# A nanobody against protein-L-isoaspartate O-methyltransferase

Our target was a protein-L-isoaspartate O-methyltransferase from the Bacteroidota/Chlorobiota group, a member of an enzyme family that repairs aged proteins.

Target sequence: MARERQEMVVELKRYGISNARVLDAFLTVRRHLFVDAQSRPYAYSDNAMPIGFGQTISQPYTVAYMTSLLVERVPSGKVLEIGTGSGYQAAILAELGYRVYTIERIAGLYAAAGRVLDALGLPVHPRLGDGTLGWPEEAPFDGIIVTAAAPREPHTLMSQLAEGGVLVVPIGDLGSQQMTVIRRRGERFEHEIFHNFAFVPLCGREGWADNNE

Starting nanobody, 124 residues numbered sequentially like the target: EVQLVESGGGLVKPGGSLRLSCAASGFTFSEYRMAWFRQAPGKEREFVSAINQFGITEYADSVKGRFTISRDNAKNSLYLQMNSLRAEDTAVYYCAANNLWGFGKLSPESFDYWGQGTLVTVSS

Predicted complex (target, then binder):
């Protein structure tokens, strides 16, 4: 599947993912190991795919975009992921050299992600629990990535950022989500809103979905 | 709050057997990788054996075929069955734990919690 992974990275670059460290991590981490056997032939298409328990592995583009926002602002350090899911985002962060902490509320996903990450030898600190509470015992974090959209600004997670740390989070409902980066500056928080994200994933998603066969 | 308590150490003749136990409390035992390390006088602490959250085991080359690690999640306990003991197995044996997936290197720096140790002496 190395050829399919290379083609995925070419497509990510074509869609505007330009960070070389991020592209290298996507070339190295074997995405097909994070999906079940039925989904394996389609693992490198730019699609979200079912992973059980009513959940999905995110599109490669979504993972790469969010990872790029983090890497460009916080190139190293301690990172918290909210919503382990399949473990793919955590694996990318670990490959990039972050000290990774990840929270999953669904016990079945927690166990499945743990088996894959253990087999791959990519060190990740896991917790089974409510990710909206963050991980105060290990706070502060240099970066926090929230993999599911938040309905509003996640103040608890923001309070767990280190000075100069960033939180990457989609905010809003399904039809109006805005990719948002929130940076801690003392007692204040600076916001960057990325309006173009929703349009790019929709185009890529449809193109990749048509060619999965 | 987290405690790891080793037992079962003692004096044994070469070729003999011992079974070490480690009782764990203060964390969800089944979610942790467990390991045995040992430290002989004047030497650095060295890896002996590990068993991960999924039951997969690792052994140092010096103990393969002679030692068997196991865990009982219902009893929050870790075990080390040591057979065919040799003088070079003389050491303080430590129970260790970490909450880490993807554990690549089995070194003391990778483990968060440690027991006080139990002395094993192999002598004629």
């Amino acid at each position: 599947m190395a050829r399919e992974r290379q083609e995925m990275v070419v497509e990510l670059k074509r869609y505007g993912i330009s960070n070389a460290r991020v592209l290298d991590a996507f070339l190295t981490v074997r995405r097909h190991l994070f999906v079940d056997a039925q989904s394996r032939p389609y693992a490198y298409s730019d699609n979200a795919m079912p992973i059980g328990f009513g959940q999905t592995i995110s599109q490669p583009y979504t993972v790469a975009y969010m990872t790029s926002l983090l890497v460009e602002r916080v190139p190293s350090g301690k990172v918290l992921e909210i919503g382990t899911g399949s473990g793919y985002q955590a694996a990318i962060l670990a490959e990039l050299g972050y000290r990774v902490y990840t929270i999953e509320r669904i016990a079945g996903l927690y166990a499945a992600a743990g088996r894959v990450l253990d087999a791959l030898g990519l060190p990740v600190h896991p917790r089974l629990g409510d990710g909206t509470l963050g991980w105060p015992e290990e706070a502060p974090f240099d970066g926090i990535i929230v993999t599911a959209a938040a309905p509003r600004e996640p103040h608890t997670l923001m309070s767990q950022l280190a000075e100069g740390g960033v939180l990457v989070v989609p905010i809003g409902d399904l039809g109006s989500q805005q990719m948002t980066v929130i940076r801690r500056r003392g007692e204040r928080f600076e916001h960057e809103i990325f309006h173009n994200f929703a349009f790019v994933p929709l185009c890529g998603r449809e193109g990749w979905a048509d060619n999965n066969e | 709050e987290v405690q790891l308590v080793e037992s079962g150490g003692g004096l044994v003749k070469p070729g003999g057997s011992l079974r070490l136990s480690c009782a764990a409390s203060g964390f969800t035992f089944s979610e942790y990788r467990m390991a045995w390390f040992r430290q002989a006088p004047g030497k650095e602490r060295e890896f002996v054996s590990a068993i991960n959250q999924f039951g997969i085991t690792e052994y140092a080359d010096s103990v393969k075929g002679r030692f068997t690690i196991s865990r009982d999640n219902a009893k929050n306990s870790l075990y080390l069955q040591m057979n065919s003991l040799r003088a070079e197995d003389t050491a303080v044996y430590y129970c260790a734990a970490n909450n880490l997936w993807g554990f690549g290197k089995l070194s003391p720096e990778s483990f968060d919690y440690w027991g006080q140790g139990t002395l094993v002496t192999v002598s004629s």

The site centred on a target helix spanning Tyr110 to Asp118, a loop from Gly121 to Val124, and a strand from His125 to Arg127. Every structure and every effect on binding here was computed, not measured. In each round, a variant was compared with the best design so far, which we'll call the baseline.

## CDR3 beside the target's Gly121 loop

We began with Gly104Arg in the binder's CDR3. The starting design could not be placed reliably on the target, so the glycine had no contacts to assign. The predicted verdict on binding: improved. Arg104 rested against target Gly121, and the mutation was carried forward. Replacing a flexible glycine may have steadied the loop while adding contact surface.

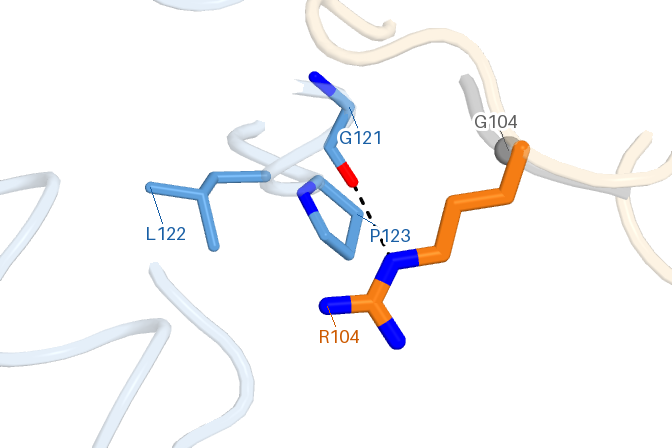
Gly104Arg, with the old residue in gray, the new side chain in orange, and target Gly121, Leu122 and Pro123 in blue. The close-ups each come from a single predicted structure, whose polar contacts are dashed; some don't hold up in repeat predictions, and the text doesn't count them.

Next door, Phe103Leu replaced a ring that had no consistent contact with the target. Compared with the baseline, it produced tighter predicted binding and was kept. Leu103 only grazed target Asp118, so the contacts did not explain the gain.

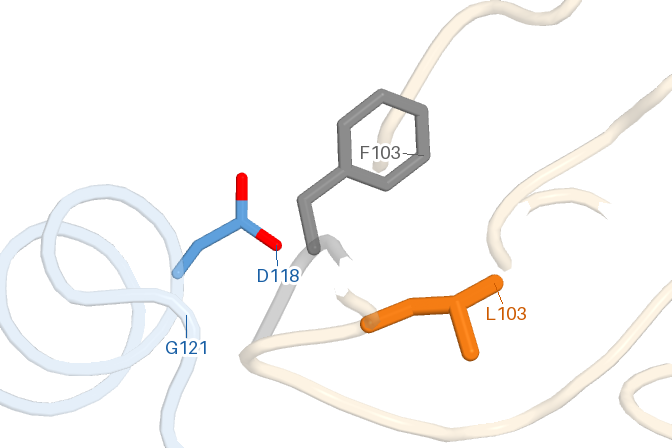
Phe103Leu, shown with target Asp118 and Gly121.

Arg104Thr changed the arginine that lay against target Gly121 and hydrogen-bonded to its backbone. Modelled binding afterward was about the same, and arginine stayed. Threonine kept the packing without the hydrogen bond, which suggested that having a side chain here mattered more than its charge or length.

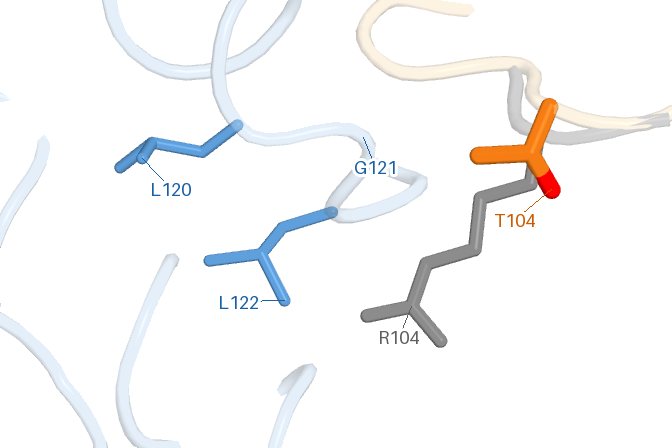
Arg104Thr beside target Leu120, Gly121 and Leu122.

## Facing the helix and strand

In CDR1, Arg33Ser replaced the binder's salt-bridge partner for target Asp118. Introducing it decreased predicted affinity, so the baseline stood. Serine made no lasting contact, presumably because a short, neutral side chain could neither reach the carboxylate nor balance its charge.

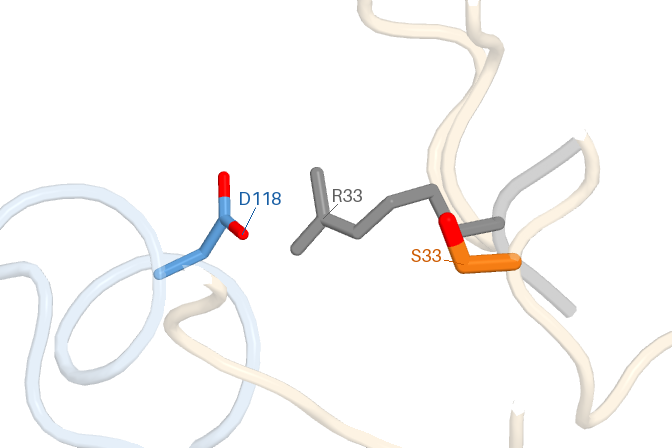
Arg33Ser, shown with target Asp118.

Back in CDR3, Leu100Arg altered a leucine lying across target Pro123, Val124 and His125. After this mutation the binder was expected to bind much as before, and leucine was retained. Arginine packed only against His125, where the hydrocarbon part of its side chain may have been an adequate substitute.

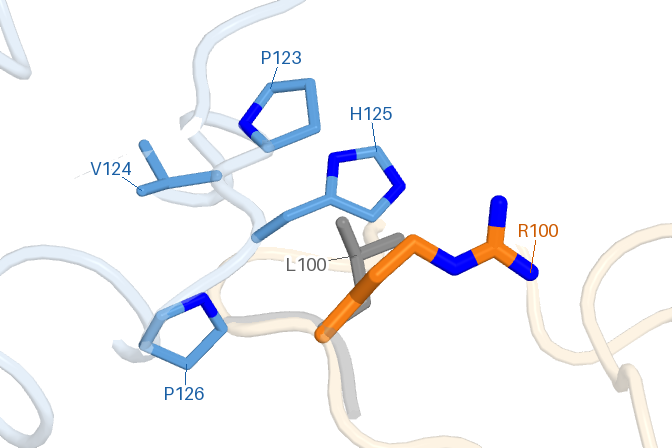
Leu100Arg alongside target Pro123, Val124, His125 and Pro126.

In CDR2, Phe54Leu exchanged a ring that sat against Gly114 and Arg115 of the target helix. The computed verdict was improved binding, and this became the baseline. Leu54 kept those contacts and added target Tyr110 and Ala111. Elsewhere, binder Glu31 gained a salt bridge to target Arg127, and binder Asn99 a backbone hydrogen bond to target His125. The smaller, branched side chain may have let the whole nanobody settle more snugly.

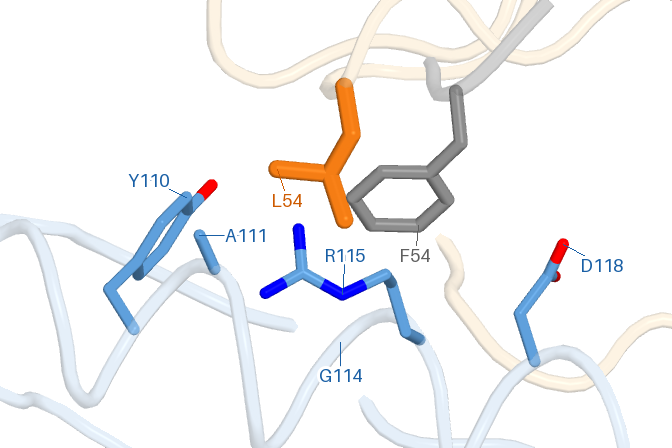
Phe54Leu with target Tyr110, Ala111, Gly114, Arg115 and Asp118.

Arg33Tyr returned to the arginine paired with target Asp118. Predicted binding after this round was sharply reduced, and arginine remained. The variant had no dependable placement. Tyrosine, like serine, lacked the positive charge, and its rigid bulk may have added a penalty.

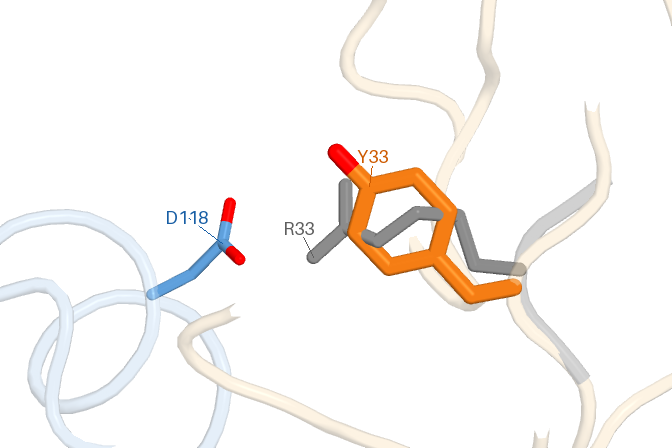
Arg33Tyr, shown with target Asp118.

Asn98Val/Asn99Met changed neighbouring CDR3 residues together. Asn98 had no persistent target contact, while Asn99 leaned on target His125 and hydrogen-bonded to it through both backbone and side chain. Introducing the pair increased predicted affinity, and both mutations were carried forward.

Val98 also lacked a persistent contact, while Met99 lay against target His125 and Trp135. Binder Trp101 gained packing with target Thr84 and Val124, binder Arg104 traded its contacts with target Gly121 for Pro123, and binder Gly102 lost a backbone hydrogen bond to target Asp118. Nonpolar packing may have outweighed the lost hydrogen bonds, but neither mutation could be credited alone.

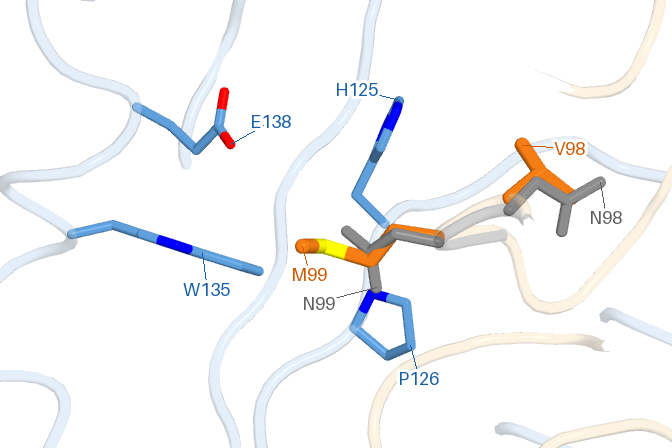
Asn98Val/Asn99Met with target His125, Pro126, Trp135 and Glu138.

## Between helix and strand, and around Asp118

Trp101Thr replaced a CDR3 tryptophan that touched target Thr84, Tyr110, Ala113, Gly114, Leu117, Val124 and Pro126, with its backbone hydrogen-bonded to that of Val124. The predicted verdict on binding: much worse, so tryptophan stayed. No reliable complex emerged. Threonine was probably far too small to cover this broad, mostly nonpolar patch.

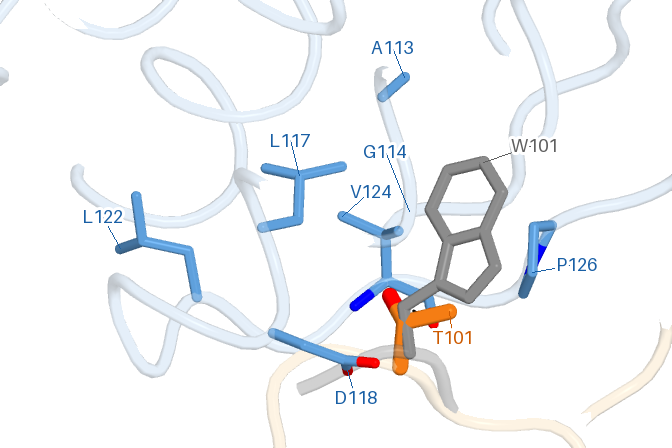
Trp101Thr with target Ala113, Gly114, Leu117, Asp118, Leu122, Val124 and Pro126.

Ile56Asp put a negative charge in CDR2, where isoleucine had just brushed target Arg115 and Asp118. Against the baseline, it gave roughly equivalent modelled binding and was not adopted. Asp56 formed a salt bridge with Arg115, and binder Gly102 regained its bond to Asp118. However, binder Trp101 lost its packing with target Thr84 and Val124, as did binder Arg104 with target Pro123. The gains and losses may have cancelled.

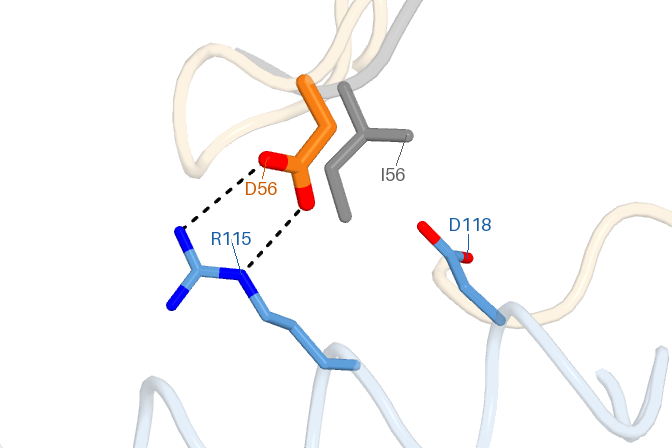
Ile56Asp beside target Arg115 and Asp118.

Gly102Trp changed a CDR3 glycine that skimmed target Leu117, Asp118 and the loop from Gly121 to Val124. Computed binding afterward was greatly reduced, and glycine was kept. The variant could not be positioned with confidence. A likely reading was that the binder's backbone passed too close to the target to leave room for an indole ring.

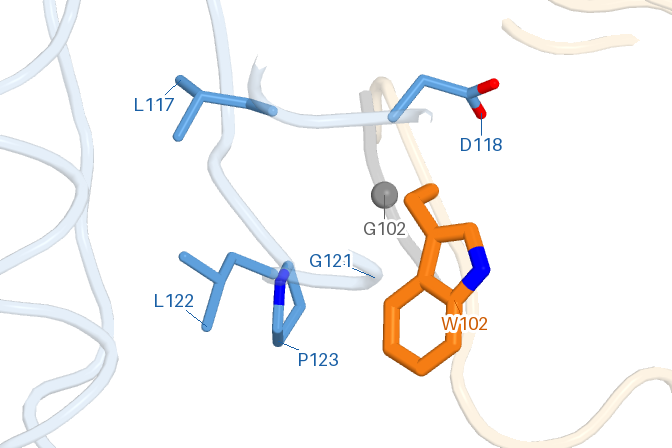
Gly102Trp with target Leu117, Asp118, Gly121, Leu122 and Pro123.

Arg33Tyr then came up again, now on the baseline carrying Val98 and Met99, where the arginine still paired with target Asp118. Introducing it cut predicted affinity steeply, leaving the baseline unchanged. This time the variant could be placed, with tyrosine hardly touching Asp118. Binder Gly102 recovered its bond to Asp118, and binder Arg104 shifted from target Pro123 to Gly121, but these apparently could not make up for the salt bridge.

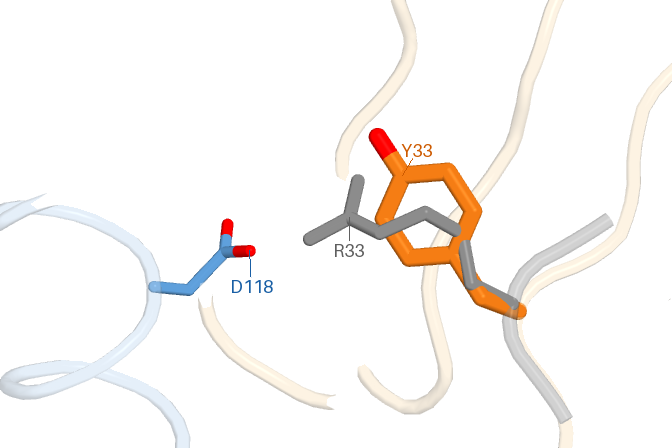
Arg33Tyr in this round, again with target Asp118.

Trp101Asn put a small amide in place of the indole spanning the target's helix and strand. After this mutation the binder was expected to bind far more loosely, and the variant was set aside. It had no trustworthy placement, probably because asparagine, like threonine, offered too little nonpolar surface.

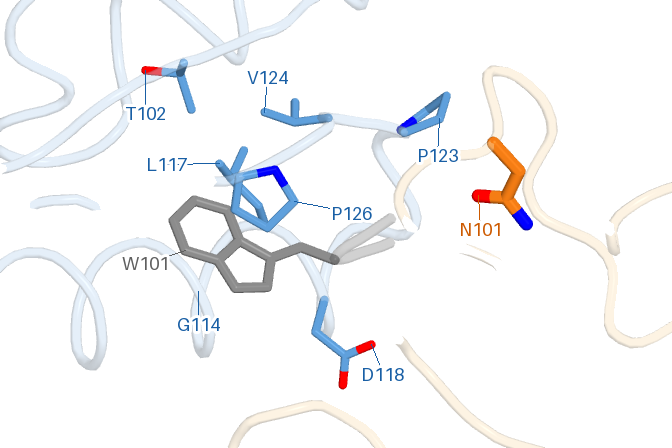
Trp101Asn, laid onto the earlier design's pose, with target Thr102, Gly114, Leu117, Asp118, Pro123, Val124 and Pro126.

Trp101Tyr offered the same patch a different aromatic ring. The modelled verdict was much weaker binding, so tryptophan remained. Tyrosine kept the backbone bond to target Val124, lay against Gly114, Val124 and Pro126, and hydrogen-bonded to Tyr110, while binder Gly102 regained its bond to target Asp118. But packing with target Thr84, Tyr110, Ala113 and Leu117 was gone. Together, the three replacements suggested that this patch needed the size and shape of the indole.

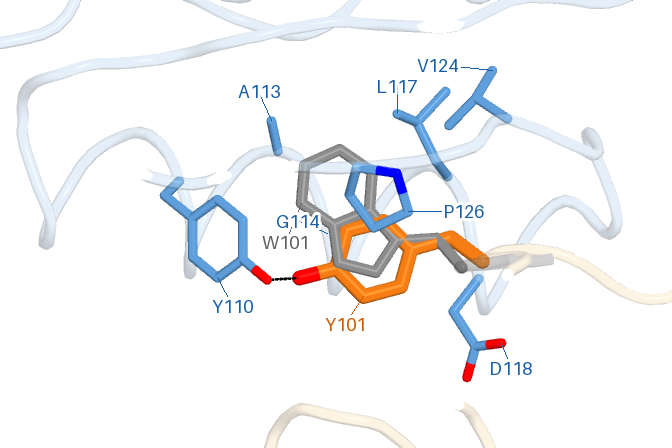
Trp101Tyr with target Tyr110, Ala113, Gly114, Leu117, Asp118, Val124 and Pro126.

Leu103His changed a binder leucine that by now only brushed target Gly121. Compared with the baseline, it produced far looser predicted binding and was dropped. Histidine brushed Gly121 too, so the contacts offered no explanation. Since leucine also outranked phenylalanine, an aliphatic side chain may have better suited the shape of CDR3 itself.

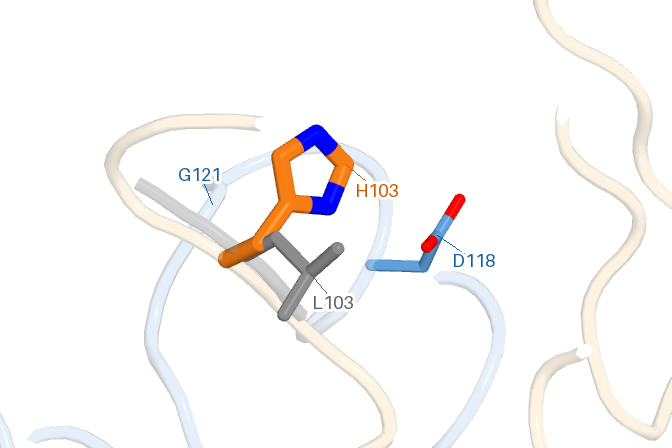
Leu103His, shown with target Asp118 and Gly121.

## The interface as a whole

The best design of the series carried Phe54Leu/Asn98Val/Asn99Met/Phe103Leu/Gly104Arg.

Its sequence: EVQLVESGGGLVKPGGSLRLSCAASGFTFSEYRMAWFRQAPGKEREFVSAINQLGITEYADSVKGRFTISRDNAKNSLYLQMNSLRAEDTAVYYCAAVMLWGLRKLSPESFDYWGQGTLVTVSS

It was predicted to bind far better than the start, although its interface was modelled with only moderate confidence.

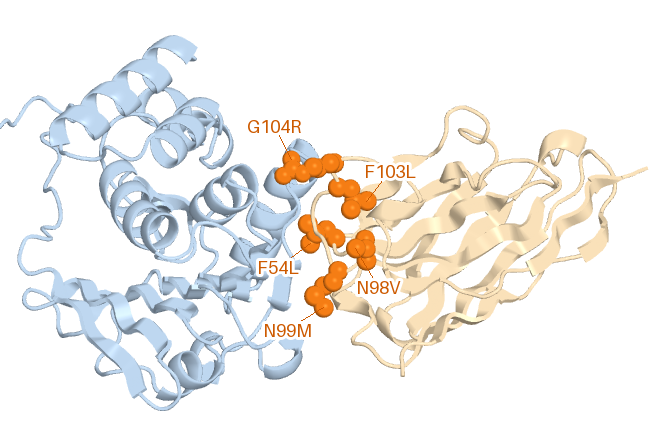
The whole final complex, with the target in pale blue, the binder in pale orange, and side chains that differ from the start as orange spheres.

So what did this target want? The predictions favored a binder with tryptophan at 101 covering the patch between helix and strand, glycine beside it at 102, and arginine at 33 pairing with target Asp118. In the best model, binder Asn52 also hydrogen-bonded to Asp118 and binder Glu31 paired with target Arg127, though neither position was varied.

Around that core, the predictions favored leucine at 54 and 103, and valine and methionine together at 98 and 99. Binder positions 56, 100 and 104 each tolerated an alternative, although arginine beat glycine at 104, where it ended up against target Pro123 and hydrogen-bonded to the backbone of target Ala94. The changes to avoid, on these predictions, were removing the charge at 33, shrinking the side chain at 101, adding bulk at 102, and placing phenylalanine at 54 or either phenylalanine or histidine at 103.